# Shaping a minibinder around a tryptophan on a MarR regulator

A tryptophan projects from a helix of the target, a MarR-family DNA-binding transcriptional regulator from Micrococcales, offering its broad indole ring to a partner. This study varied a 68-residue minibinder modelled against that site. All structures and binding effects are model predictions, and experiments might show something different.

Target sequence: MTQPRWLDQEQQRHWRSLLEGCWSLFEALGRDLEEAAELSMNEYEVLVRLSESEDRALRMSALADQVVSSRSRLTHTVRRMESAGLVERRTSCDDGRGVDCVLTDAGYDRLVAAAPAHVESVRRRLVDVLTPEQLTAVGEAFERVTLELEADHQDE

Starting binder: MTRDEYVERAVRYLEENGETFVAAFVAAYFAANPDVSAEETKRLLRRIFKTFLGYDGEDDFDAVYYDQ

Predicted complex (target, then binder):
């Protein structure tokens, strides 16, 4: 690559808006969730993943593969949640090598209580702010981006 | 500390700790916003850490800039 194709002024403006918009959105969603349910976004994601799993439990390694945060960050998050009674860690029953993270009844109740507030926050901060045409354009744009990234992987 | 030094330290810390998504976001954001001062860069990095790393994000921020 002898010379980069720089973004023009308009393209650069939209790129900056995308970065700033995503950050500001996630920051606002996090504040709303903490205020409504005393959960971080990371904790909420853990609750969701466990609630959707068989027996409301996942091996810590499997949970780490499903969340955005690093393995060490997840361990710290789970320890905090265990201290709050939302989850339990215990030795896996099959061979004793792994650690399972198990959703408690209290953790499930916390998730059920938090979910309506989180959905309302997403609506207030994003969905209802956009026109239907804007929301459709955003969805189609990222669908196209995802499709192109998947095509690149299959061509290898 | 210069703004580029702030950014480079944050990216290195995040990559070393397996936070590849947040490292990439930091790199992309500050590359797209070259005119941000060093002092504002520090404030923005603290917010980014809090936004994406949860309750411990401020401890991570302090580890980057106040632990030697």
């Amino acid at each position: 690559m002898t010379q980069p194709r720089w973004l023009d002024q308009e393209q650069q403006r939209h790129w900056r808006s995308l970065l700033e918009g995503c950050w500001s959105l996630f920051e606002a969603l996090g504040r709303d969730l903490e205020e409504a349910a005393e959960l971080s976004m990371n904790e909420y994601e853990v609750l969701v993943r466990l609630s959707e799993s068989e027996d409301r439990a996942l091996r810590m390694s499997a949970l780490a593969d499903q969340v955005v945060s690093s393995r060490s960050r997840l361990t710290h998050t789970v320890r905090r949640m265990e201290s709050a009674g939302l989850v339990e860690r215990r030795t896996s029953c099959d061979d004793g090598r792994g650690v399972d993270c198990v959703l408690t009844d209290a953790g499930y109740d916390r998730l059920v209580a938090a979910a309506p507030a989180h959905v309302e926050s997403v609506r207030r901060r994003l969905v209802d702010v956009l026109t239907p045409e804007q929301l459709t354009a955003v969805g189609e744009a990222f669908e196209r981006v995802t499709l192109e990234l998947e095509a690149d992987h299959q061509d290898e | 500390m210069t703004r580029d030094e702030y950014v480079e330290r944050a990216v290195r810390y995040l990559e070393e700790n397996g936070e590849t998504f947040v490292a990439a976001f930091v790199a992309a954001y500050f590359a797209a916003n070259p005119d941000v001062s060093a002092e504002e860069t520090k404030r923005l990095l603290r917010r980014i850490f809090k936004t994406f790393l949860g309750y411990d994000g401020e401890d991570d921020f302090d580890a980057v800039y106040y632990d030697q």

In the starting complex, the binder's second and third helices gathered around target Trp23 and its neighbours Leu19, Phe26 and Glu27. Acidic binder residues faced a basic patch formed by target Arg73 and Arg80, alongside His76. Every substitution below was made in the binder, on the best design so far.

## The Trp23 helix and the arginine patch

Trial 1 combined Leu44→Gln and Ile48→Trp in the third helix, where both original side chains rested against target Trp23. Predicted binding was much weaker than for the starting design. No reliable pose emerged, but a bulky indole may have crowded the target's own, while glutamine offered less nonpolar surface.

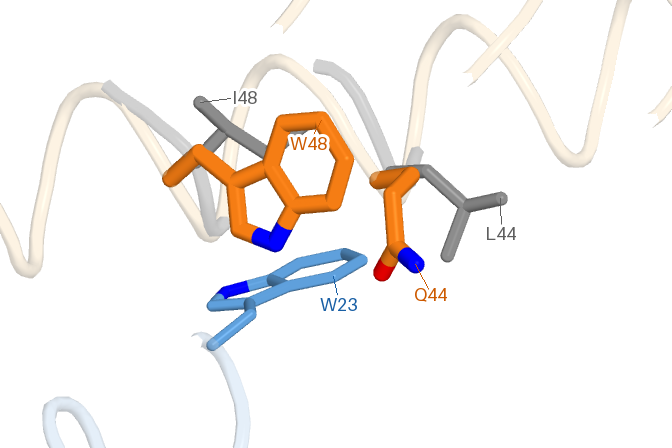
Ile48→Trp and Leu44→Gln beside target Trp23, with old side chains in gray, new ones in orange and target residues in blue. In every panel, a dashed line is a polar contact in that particular model; only those that persist from model to model count as bonds in the text.

Trial 2 made Leu53→Pro in the third helix and Tyr55→Trp in the following loop. The leucine had touched target Arg73, and the tyrosine target Glu34, Ser40, Glu43 and Arg80. The variant ranked far lower and could not be placed with confidence. Proline lacks a backbone amide hydrogen and may have distorted the helix end, though the larger ring could also have fitted poorly.

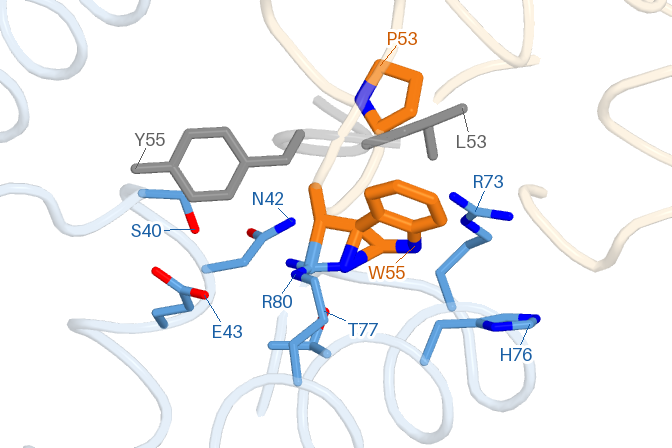
Tyr55→Trp and Leu53→Pro, with target residues including Ser40, Glu43, Arg73 and Arg80.

Trial 3 paired Phe21→Met, at a second-helix contact with target Val68, with Asp56→His. The loop aspartate had formed salt bridges with target Arg73 and Arg80 and a hydrogen bond to His76. Together the substitutions were predicted to weaken binding greatly. The pose was uncertain, but removing a negative charge from beside the arginines was a plausible cost.

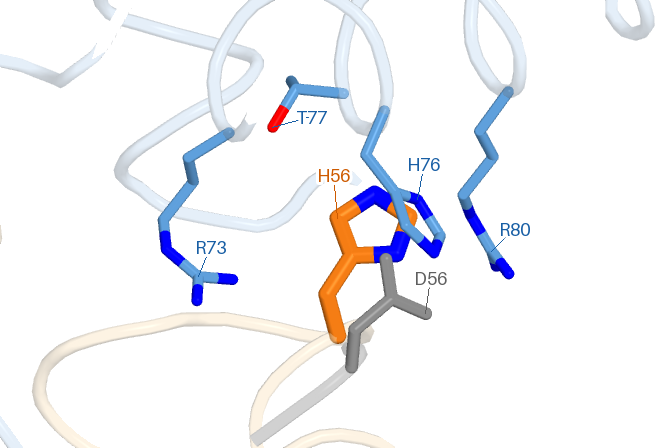
Asp56→His among target Arg73, His76, Thr77 and Arg80.

Trial 4 introduced Gly18→Arg, in a loop that grazed target Ser70, and Tyr29→Glu, where the second helix laid a ring against target Glu20 and Trp23. The pair was expected to reduce affinity sharply, and no dependable complex resulted. Glutamate probably removed cover from the indole while setting a like charge beside target Glu20.

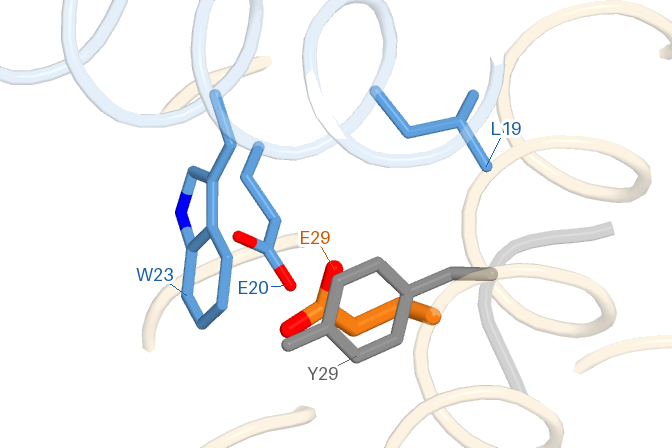
Tyr29→Glu near target Leu19, Glu20 and Trp23.

Trial 5 tried Phe21→Trp and Asp56→Glu, changing the ring against target Val68 and the acid facing target Arg73, His76 and Arg80. It ranked lower. The new tryptophan still met Val68, but the glutamate only brushed Arg80. Binder Glu19 lost its salt bridge to target Arg73, and binder Tyr55 left target Ser40 and Glu43, although binder Leu53 gained a backbone hydrogen bond to Arg73. With charge preserved, the acid's extra length may have mattered.

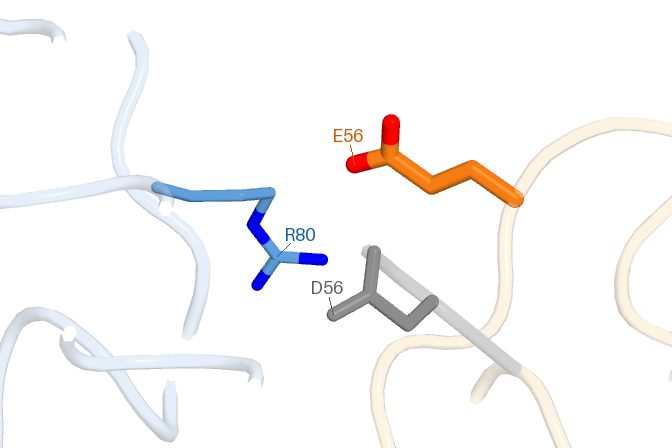
Asp56→Glu beside target Arg80.

Trial 6 combined Leu44→Glu, at a contact with target Trp23, with Asp56→Leu at the basic patch. Predicted binding was weaker, so the starting design remained the best so far. Binder Glu44 still touched Trp23, and Leu56 lay against target His76 without the former hydrogen bond or salt bridges. Losing those polar interactions may have hurt, as may placing an acid by the electron-rich indole.

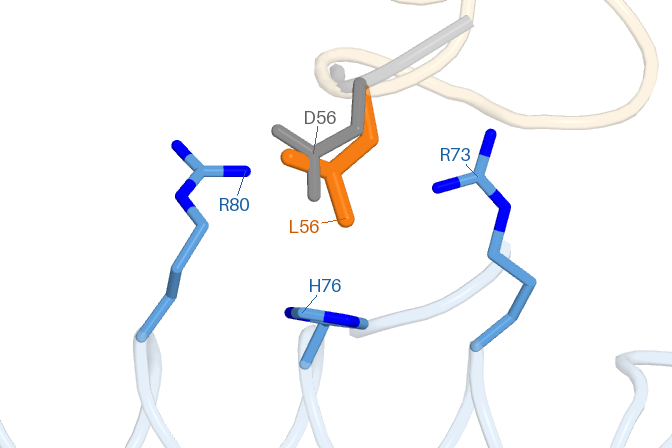
Asp56→Leu with target Arg73, His76 and Arg80.

## The binder's third helix and adjoining loop

Trial 7 made Ile48→Met, against target Trp23, and Gly57→Ala, at a fourth-helix position with no lasting target contact. The pair was predicted to strengthen binding, and both substitutions were carried forward. Binder Met48 kept the Trp23 contact, Ala57 gained none, and Asp56 lost its salt bridge to target Arg73. These contacts did not explain the gain. Flexible methionine may have fitted the ring better, or alanine may have steadied its helix.

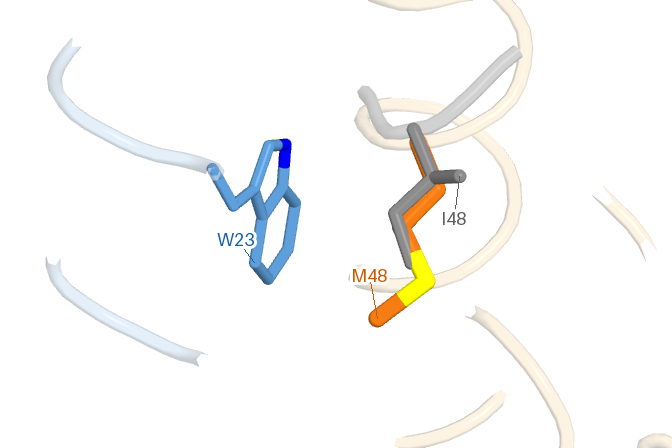
Ile48→Met beside target Trp23.

Trial 8 introduced Thr51→Phe and Tyr55→Asn. The third-helix threonine had hydrogen-bonded to target Trp23 and nestled against it, Phe26 and Glu27, while the tyrosine touched target Ser40 and Arg80. This variant ranked far below the best design so far. Binder Phe51 kept the same neighbours without the hydrogen bond, Asn55 scarcely reached Arg80, and binder Phe52 lost contact with Trp23. A large ring replacing a small hydroxyl-bearing side chain may have disrupted the fit around the indole.

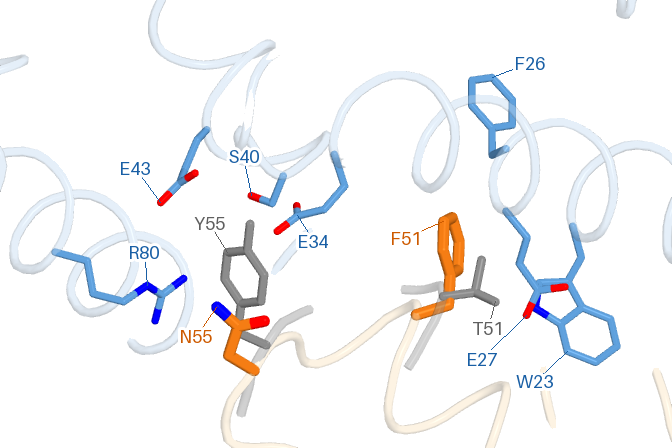
Thr51→Phe and Tyr55→Asn, with target residues including Trp23, Phe26, Glu27, Ser40 and Arg80.

## Along the target helix from Arg16 to Glu27

Trial 9 paired Ala32→Asp with Arg47→Met. The second-helix alanine had made a backbone hydrogen bond to target Arg16, and the third-helix arginine had lain against target Trp23 while forming a salt bridge with Glu27. Predicted binding fell steeply, leaving no trustworthy pose. Methionine could not supply that salt bridge, and aspartate may have suited the alanine's space poorly despite the target arginine nearby.

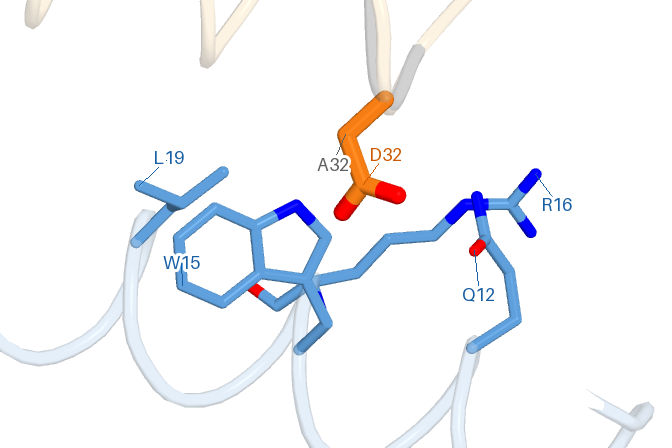
Ala32→Asp near target Gln12, Trp15, Arg16 and Leu19.

Trial 10 changed the second helix with Phe25→Tyr, where the ring met target Leu19 and Trp23, and Ala32→Lys, at the backbone link to target Arg16. A large reduction in affinity was expected. The binder's placement was unresolved, so burial of the new hydroxyl and repulsion between lysine and Arg16 remained only possible causes.

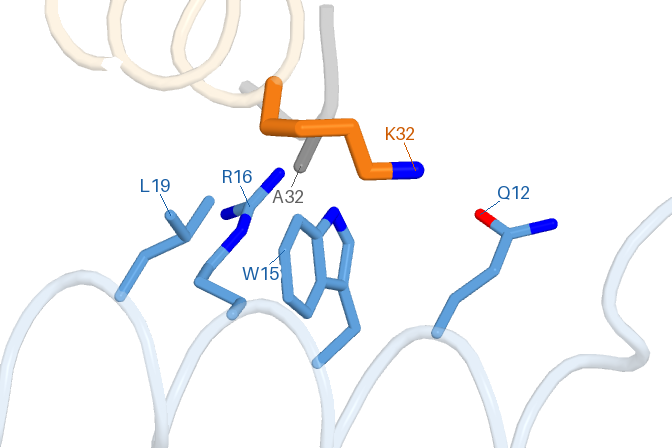
Ala32→Lys with target Gln12, Trp15, Arg16 and Leu19.

Trial 11 combined Ser37→Pro, in a loop without a persistent target contact, and Leu44→Lys, beside target Trp23. It ranked higher and became the best design so far. Binder Lys44 maintained the ring contact, and Leu53 gained a backbone hydrogen bond to target Asn42. Lysine's hydrocarbon stem and positive tip may have suited an indole flanked by target Glu20 and Glu27. Proline could equally have helped by stiffening the loop.

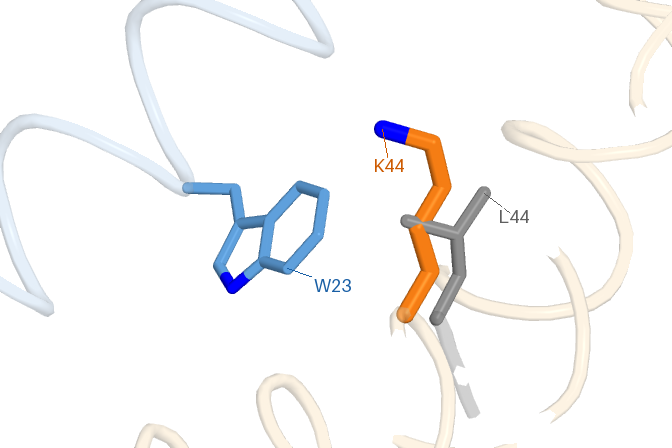
Leu44→Lys beside target Trp23.

## The binder's aromatic side chains

Trial 12 made Phe49→Val, at a third-helix position that did not consistently touch the target, and Tyr55→Ser, whose ring at this stage leaned on target Arg80. The substitutions were predicted to weaken binding. Neither new residue held a target contact. Serine was probably too short to reach the arginine, and valine may have left a gap within the binder.

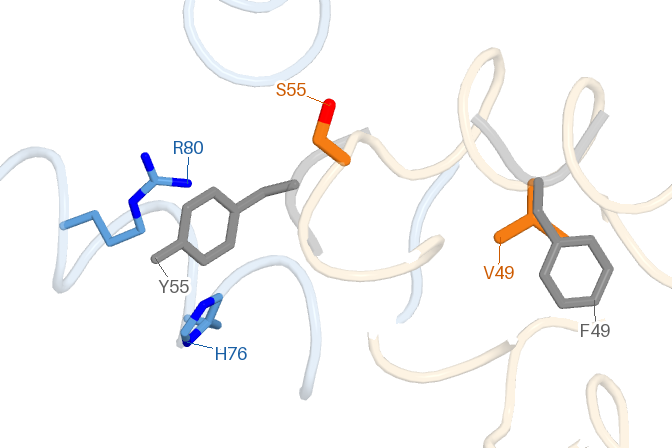
Tyr55→Ser and Phe49→Val, with target His76 and Arg80.

Trial 13 joined Ala32→Tyr, by target Arg16, with Phe52→Met, replacing a third-helix ring that touched target Trp23 and Phe26. Predicted binding was far weaker, with no convincing pose. Lost aromatic packing may have contributed. Acidic, basic and aromatic replacements of binder Ala32 had all accompanied large losses, suggesting limited room there, although none was tested alone.

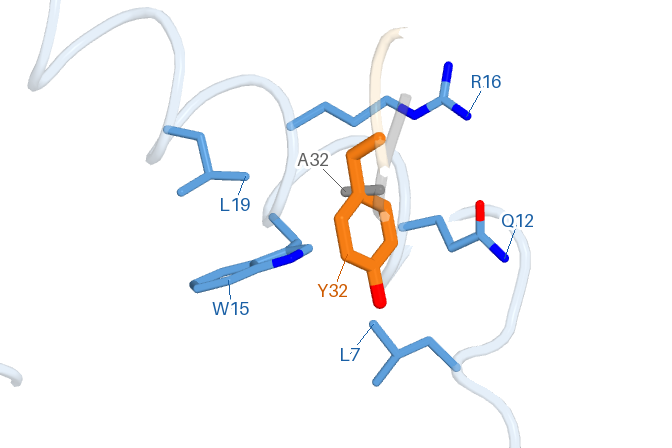
Ala32→Tyr among target Leu7, Gln12, Trp15, Arg16 and Leu19.

## The target's Ser70 loop

Trial 14 placed Arg9→Lys and Asn17→Glu in the first helix. The arginine had no regular target partner, and the asparagine only skimmed target Ser70 and Ser72. Predicted binding was essentially unchanged, and neither substitution was kept. The contacts also stayed as they were, consistent with both positions lying outside the main interface.

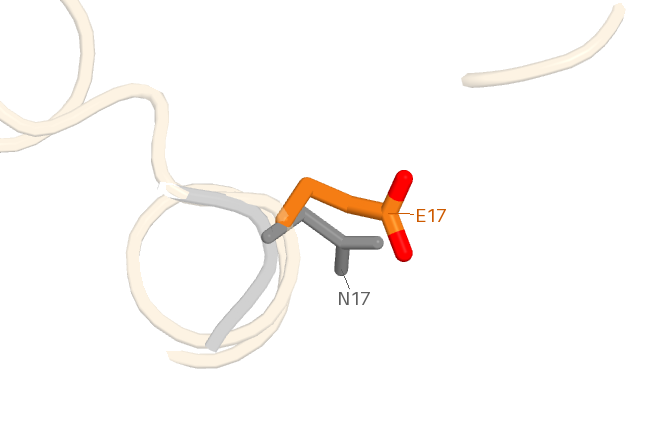
Asn17→Glu, with no target residue near enough to be drawn.

Trial 15 combined Glu19→Ser with Lys44→Leu, restoring the original side chain against target Trp23. The binder's loop glutamate had hydrogen-bonded to the side chain and backbone of target Ser70 and formed a salt bridge with Arg73. The variant ranked lower. Binder Ser19 made only glancing contact with Ser70, Leu44 still met Trp23, and Tyr29 no longer rested on target Glu20. Serine probably lacked the necessary reach and charge, though the reversion may have contributed.

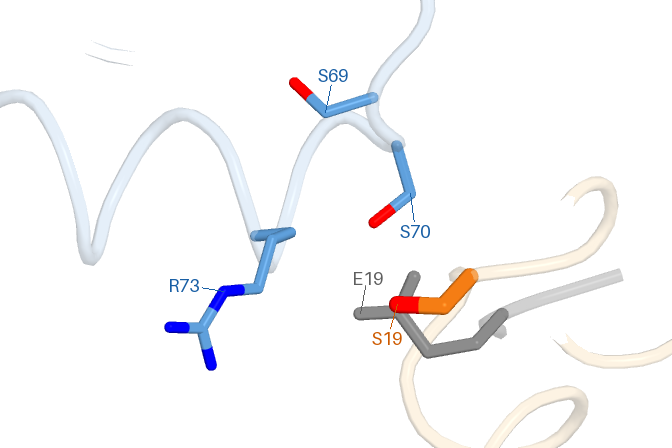
Glu19→Ser near target Ser69, Ser70 and Arg73.

Trial 16 introduced Glu19→Lys, at the link to target Ser70 and Arg73, and Tyr55→Met, at the contact with target Arg80. The pair was expected to reduce affinity greatly. No pose was secure, but the reversed charge plausibly turned attraction to Arg73 into repulsion.

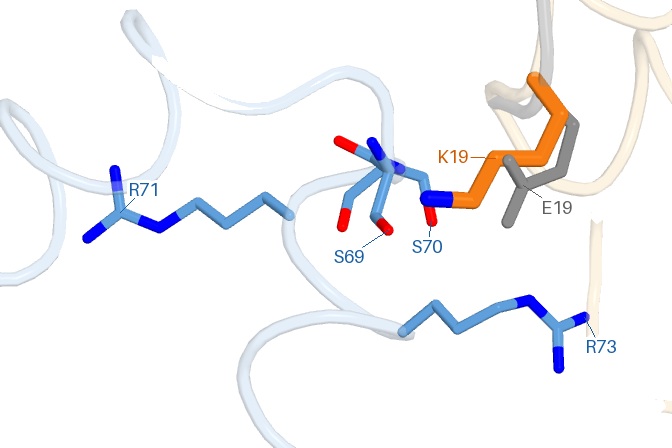
Glu19→Lys with target Ser69, Ser70, Arg71 and Arg73.

## The whole interface

The best design overall came from trial 11 and carried Ser37→Pro, Leu44→Lys, Ile48→Met and Gly57→Ala. Its predicted binding was much stronger than the starting design's, and its interface was modelled with confidence.

Final binder: MTRDEYVERAVRYLEENGETFVAAFVAAYFAANPDVPAEETKRKLRRMFKTFLGYDAEDDFDAVYYDQ

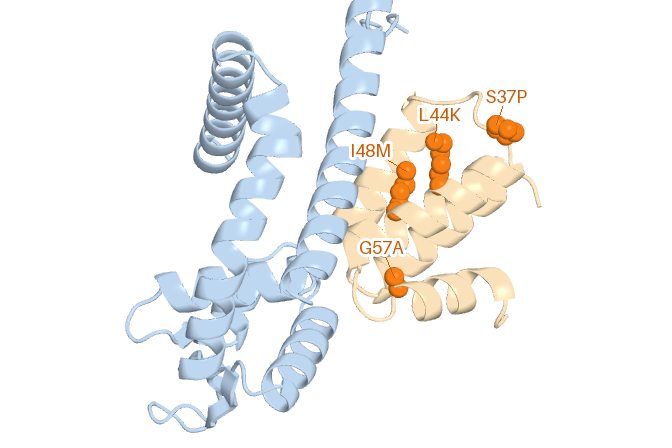
The final complex, with the target in pale blue, the binder in pale orange and side chains that differ from the start as orange spheres.

The predictions favored a close, largely nonpolar cradle for target Trp23, built from aromatic binder residues Phe25, Tyr29 and Phe52, flexible Met48 and small, hydrogen-bonding Thr51. Long, positive side chains at binder positions 44 and 47 completed it, with Arg47 pairing with target Glu27. Farther out, binder Phe21 covered target Val68, and compact Ala32 sat by target Arg16.

At the basic patch, the favored design used binder Glu19 to engage target Ser70 and Arg73, Asp60 to pair with Arg73, and Asp56 to hydrogen-bond to target His76. Binder Leu53 and Tyr55 supplied packing surfaces for target Arg73 and Arg80, respectively.

Because substitutions came in pairs, these individual preferences remained inferences. Taken together, the predictions favored avoiding bulky rings at binder positions 32, 48 and 51, charge at 32, acids at 29 and 44, proline at 53, and replacement of Glu19, Tyr55 or Asp56.